Engineer: The target is monooxygenase YcnE from Saezia sanguinis: MTNQIIIVAALSVKPECKQEVLQFLKGLIEKSREETGNIQYNLHQSTTDANKLTFIEIWESQKAVDTHGQTPHFKAFEAFIKDKVDALSIELMQKII

The starting minibinder is: SLEELREAFAGLSPEEREARKDAAREIYRDAFFALVLGKLSEEEEQRVLEIREAAGDVVEALS

A model of the two together, with the target as the first chain:
Amino acid sequence: MTNQIIIVAALSVKPECKQEVLQFLKGLIEKSREETGNIQYNLHQSTTDANKLTFIEIWESQKAVDTHGQTPHFKAFEAFIKDKVDALSIELMQKII
Amino acid sequence: SLEELREAFAGLSPEEREARKDAAREIYRDAFFALVLGKLSEEEEQRVLEIREAAGDVVEALS
Repeated sequence: MTNQIIIVAALSVKPECKQEVLQFLKGLIEKSREETGNIQYNLHQSTTDANKLTFIEIWESQKAVDTHGQTPHFKAFEAFIKDKVDALSIELMQKII
Repeated sequence: SLEELREAFAGLSPEEREARKDAAREIYRDAFFALVLGKLSEEEEQRVLEIREAAGDVVEALS
């Protein structure tokens, strides 16, 4: 049994916003990797859609995930990406094998 | 305040605390999606922000 939480979060960014979003996300990633309980926080680009960006995150626990959502850098990200994305998906999962 | 929430929750069983946390996490996520993808008026945005902050505070207070 593992307490670790894996997050796969995908953003479909508006093409005109992609450069500014990528620049902003550098700061978000840096701050998020500094959080207690963050194991991994990486950003990926789809090989078939350059405007689809996907975070793959690993957290030590659900509590670490809850704390992440309360940080100033996550709240700044939330405010920043308003009207800059066409779609968003988030899946929380646990490793079973 | 966070202190007031913790006092309000002090008598809850572990099962009740987990159920309340799960419900608050769901509200938090719905508010987050509305803030990011919704085409909200300024007034609507403020109300949803208040909801998101309250849900986050509930999770923290029950932690």

Analyst: All structures and binding effects here are computed, and would need experiments to confirm them.

Engineer: Is the binder replacement R52P predicted to strengthen binding?

Analyst: No, predicted binding gets far weaker. R52, in the binder's third helix, forms a salt bridge with target E78, whereas proline only grazes target Q70 and E78. Binder R29 also loses its hold on target I90. Proline probably disturbs the helix as well as removing the charge, so the starting design remains the parent.

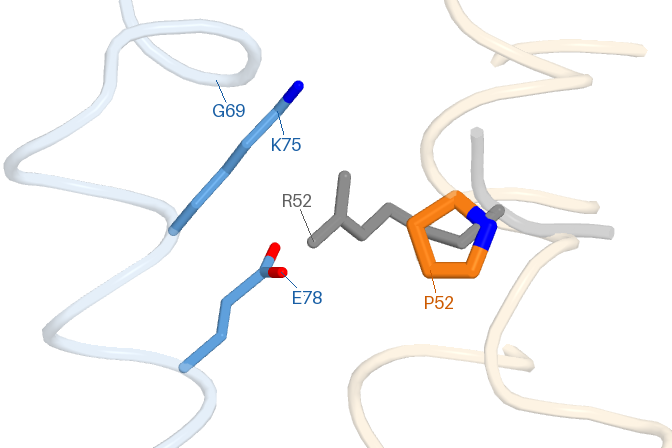
R52P near target G69, K75 and E78, with the old side chain gray, the new one orange and target residues blue. Each close-up shows one of several predicted models, with close polar atoms joined by dashes; the description keeps to bonds found in a majority of the models.

Engineer: Is the mutant with R25A and E45H an improvement or a regression over the parent?

Analyst: A predicted regression. In the binder's second helix, alanine gives up R25's salt bridge with target D66 and its contact with target Q62. In the third, H45 lies against target K82, as E45 does. Binder K21 and S63 pick up D66, apparently without compensating, though neither replacement can be blamed alone.

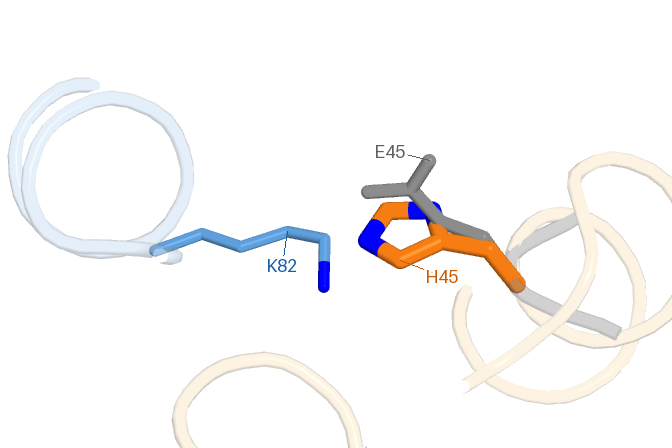
E45H beside target K82.

Engineer: Consider R29W. Does it raise, lower or preserve binding?

Analyst: It raises predicted binding. In the second helix, R29 rests against target I90 and hydrogen bonds to its backbone. Tryptophan loses that bond but touches both target I90 and F74, suggesting that a broad aromatic ring suits this hydrophobic patch. This mutant becomes the parent.

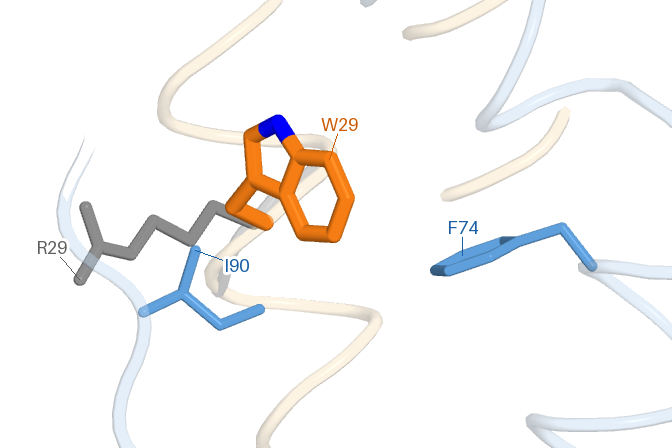
R29W beside target F74 and I90.

Engineer: Any binding penalty from R52T with G56S?

Analyst: Yes, a large predicted penalty. Both sit in the third helix. Threonine loses the salt bridge to target E78, while serine touches and hydrogen bonds to target Q70, which glycine engages through its backbone. The lost charge pair is a plausible cause, but this mutant cannot separate the two replacements.

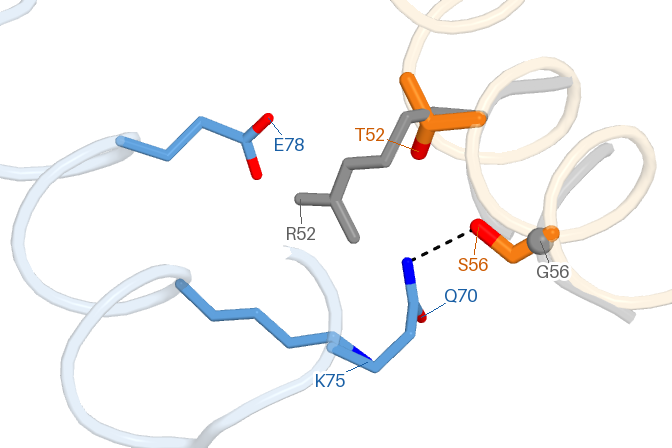
G56S and R52T near target Q70, K75 and E78.

Engineer: How does R52T alone affect the favourability of binding?

Analyst: It drops sharply in the prediction, so the serine is not needed for a large loss. T52 has no lasting target contact, binder L35 leaves target E78, and binder E53 loses its salt bridge with target K75. As with proline, arginine's reach and charge seem to be missed.

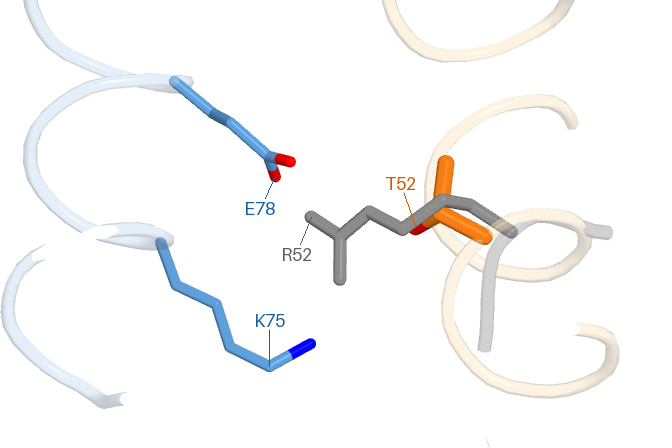
R52T near target K75 and E78.

Engineer: Does V58T strengthen binding?

Analyst: No, predicted binding stays about the same. Neither valine nor the similarly shaped threonine engages the target from this third-helix position. The parent keeps valine.

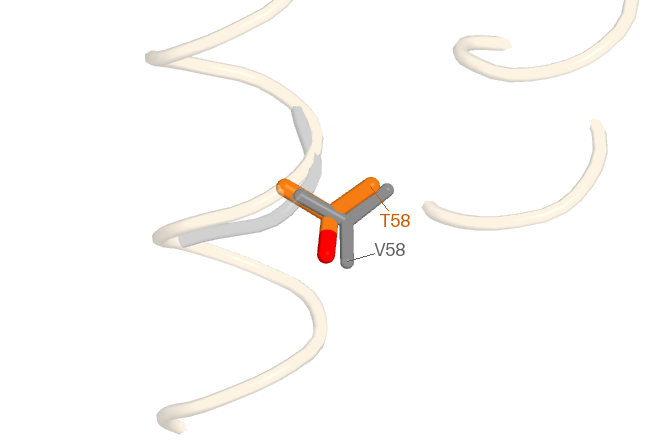
V58T, with no target residue close enough to draw.

Engineer: Is E26R with L37M an improvement or a regression?

Analyst: Neither; it is predicted to be on par with the parent, which stays. Both sit in the second helix. Position 26 makes no lasting target contact with either charge, and methionine covers target A87 and L88 just as leucine does.

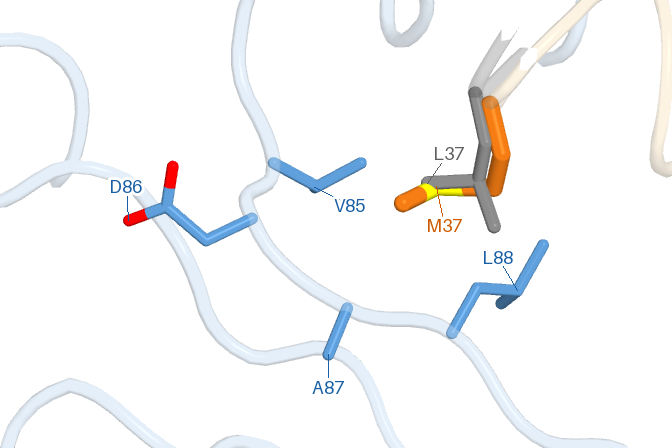
L37M near target V85, D86, A87 and L88.

Engineer: Consider L49K. Does it raise, lower or preserve binding?

Analyst: It lowers predicted binding greatly. L49, in the third helix, only brushes target E78, and lysine has no persistent contact, so the contacts do not explain so large a loss. Leucine may help hold the binder's own helices in place.

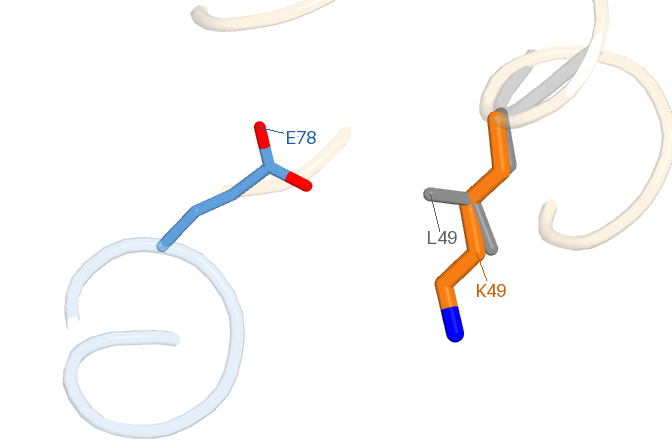
L49K near target E78.

Engineer: Any binding penalty from A19Q with L37M?

Analyst: None predicted, and no bonus either. Position 19, in the second helix, stays clear of the target as alanine or glutamine, and M37 keeps the contacts with target A87 and L88. Neither replacement is carried forward.

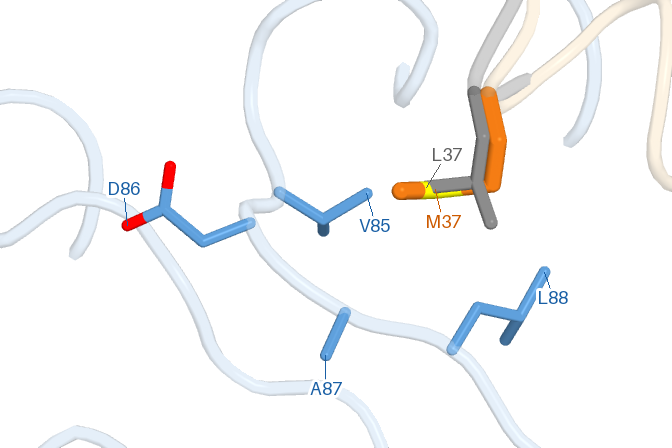
L37M alongside target V85, D86, A87 and L88.

Engineer: How do Y28A and L37K together affect the favourability of binding?

Analyst: It goes down steeply in the prediction. Y28, in the second helix, lies against target G69 and hydrogen bonds to its backbone; alanine does neither. K37 leaves target A87 and L88 and only skims target D83. Binder W29 also loses target F74. Removing the ring, putting a charge by a nonpolar patch, or both could be responsible.

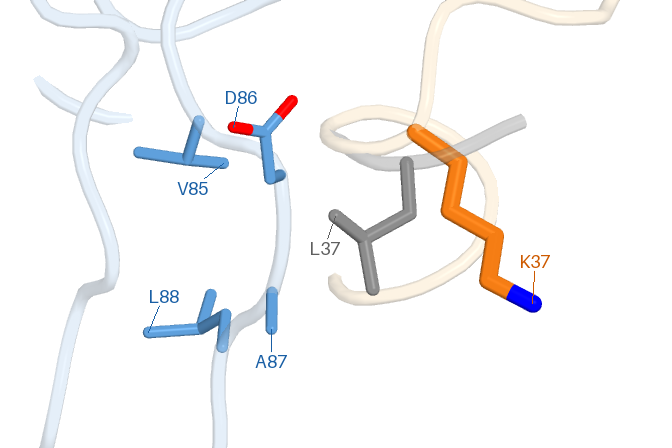
L37K near target V85, D86, A87 and L88.

Engineer: Does Y28Q with E45L strengthen binding?

Analyst: No, predicted binding gets far weaker. Glutamine loses both interactions with target G69 and just grazes target Q70, while L45 lets go of target K82. Binder W29 trades target F74 for L92. Glycine leaves the target's backbone exposed, which may suit a flat tyrosine ring, but E45L could share the blame.

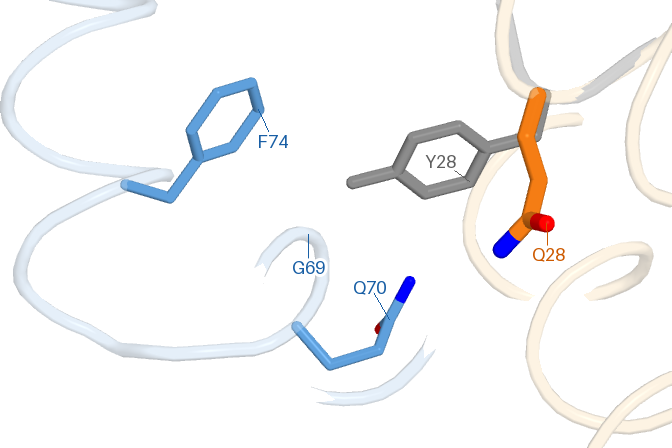
Y28Q near target G69, Q70 and F74.

Engineer: Is Y28D with W29Y an improvement or a regression?

Analyst: A predicted regression. The short aspartate loses target G69 and scarcely reaches Q70. Y29 meets target L92 instead of F74 and I90. Binder R52 takes over the hydrogen bond to G69, which apparently cannot make up for the two lost sets of aromatic contacts.

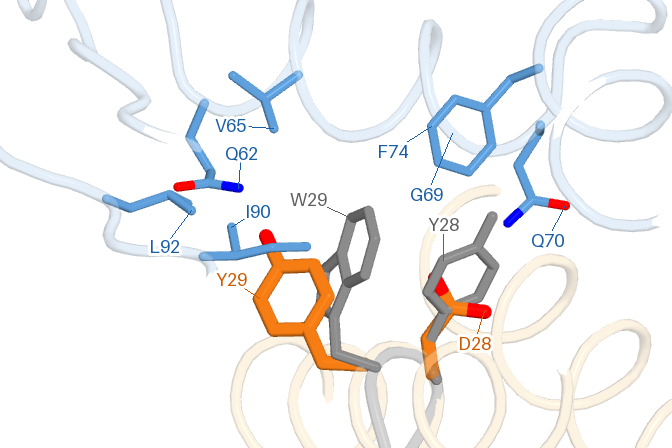
W29Y and Y28D near target Q62, V65, G69, Q70, F74, I90 and L92.

Engineer: Consider L37M by itself. Does it raise, lower or preserve binding?

Analyst: It preserves predicted binding. Methionine sits against target A87 and L88 like leucine, so this stretch of strand seems to accept either hydrophobic side chain. The parent keeps leucine.

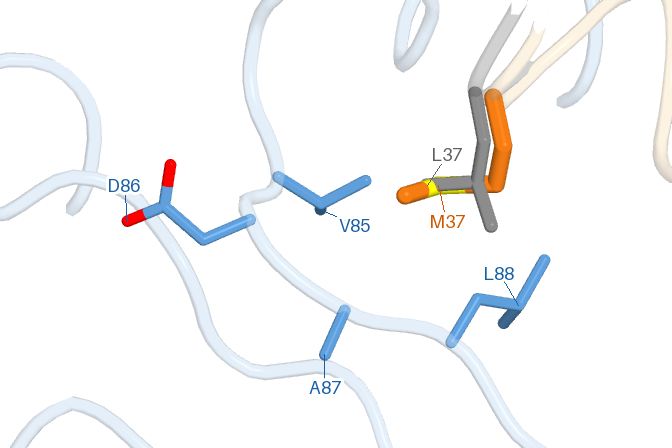
L37M beside target V85, D86, A87 and L88.

Engineer: Any binding penalty from F32L?

Analyst: Yes, a predicted penalty. From the second helix, F32 nestles among target F74, F77, E78, L88 and I90, spanning helix and strand. Leucine reaches only F74 and E78, and binder W29 and L35 lose contacts too. It is probably too small to fill the space.

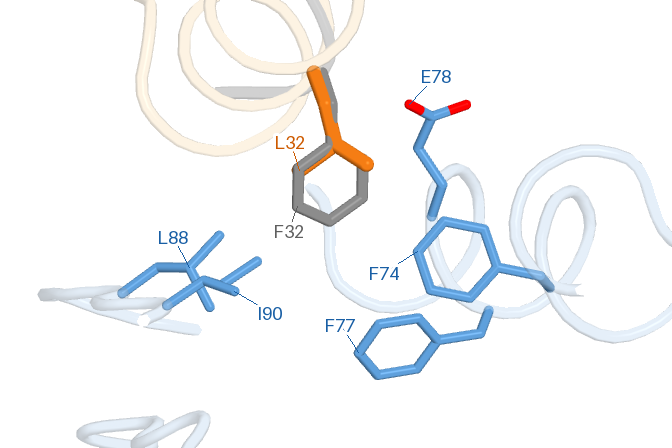
F32L among target F74, F77, E78, L88 and I90.

Engineer: How does F32Y affect the favourability of binding?

Analyst: It falls a long way in the prediction. Tyrosine keeps most of phenylalanine's contacts but loses target F77, and binder F33 slips off target S89. Those shifts seem small for such a drop; the added hydroxyl may be costly to bury in a snug, largely nonpolar pocket.

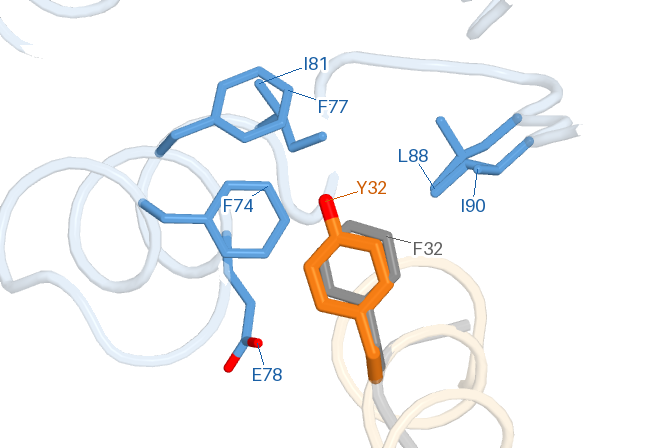
F32Y among target F74, F77, E78, I81, L88 and I90.

Engineer: Does E53D with V58T strengthen binding?

Analyst: Yes, it strengthens predicted binding, and both replacements join the parent. In the third helix, D53 keeps the salt bridge to target K75, while T58 stays off the target. V58T alone makes little difference, which points to E53D or the combination. The shorter acid might hold the bridge with less flexibility, but the contacts do not show why it helps.

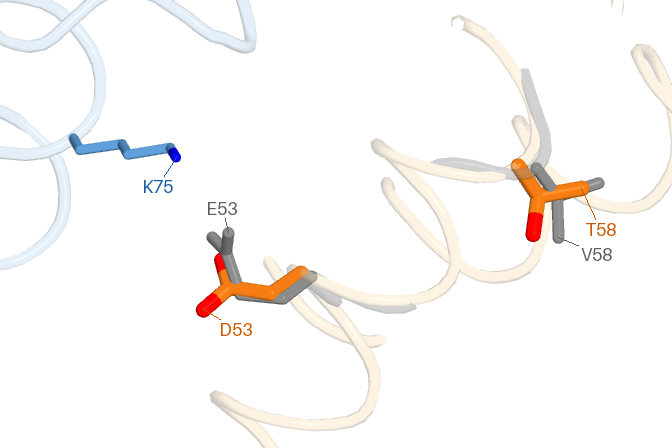
E53D and V58T, with target K75.

Engineer: Is F33Q with G56A an improvement or a regression over this parent?

Analyst: A predicted regression. F33, in the second helix, lies across target L88, S89 and I90. Glutamine keeps only L88, adding a hydrogen bond to its backbone, and binder L37 loses its own contact with L88. Position 56 just brushes target Q70 either way. Poorer coverage of the strand is a plausible cause, though G56A may contribute.

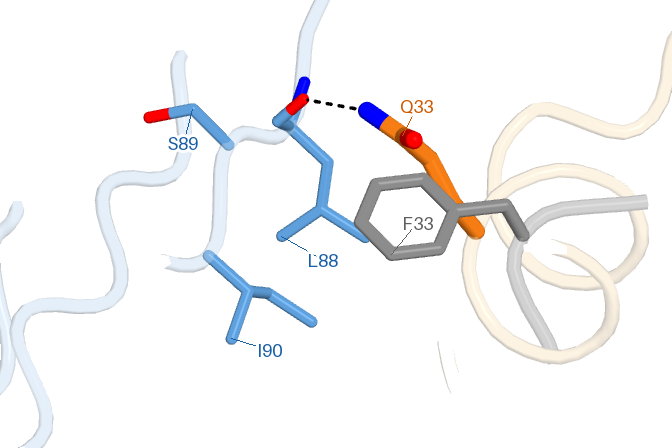
F33Q beside target L88, S89 and I90.

Engineer: Which design comes out best overall?

Analyst: The one carrying R29W, E53D and V58T, which is predicted to bind better than the start and has a confidently modelled interface: SLEELREAFAGLSPEEREARKDAAREIYWDAFFALVLGKLSEEEEQRVLEIRDAAGDTVEALS

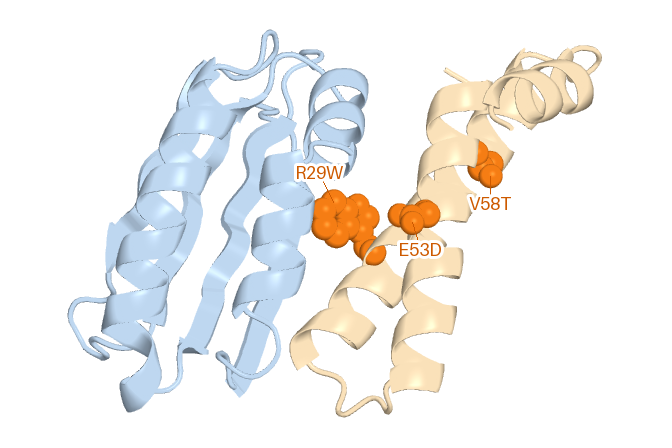
The final complex, with the target pale blue, the binder pale orange and the side chains from R29W, E53D and V58T as orange spheres.

Engineer: What does this target want from a binder?

Analyst: The predictions favour a hydrophobic face on the binder's second helix. Phenylalanine at 32 fits between the target's helix and strand, and tryptophan at 29 spans target F74 and I90. Binder F33 and V36 extend that surface, with either leucine or methionine at 37. Tyrosine at 28 seems to suit target G69, although the evidence for positions 28 and 33 comes only from paired replacements.

Around that core, they favour complementary charges: arginine at 52 for target E78, aspartate at 53 for target K75, and probably arginine at 25 for target D66. Binder positions 19, 26 and 58 tolerate the replacements tried. The predictions argue against proline or threonine at 52, leucine or tyrosine at 32, and lysine at 49, and more tentatively against small or polar side chains at 28, glutamine at 33 and lysine at 37.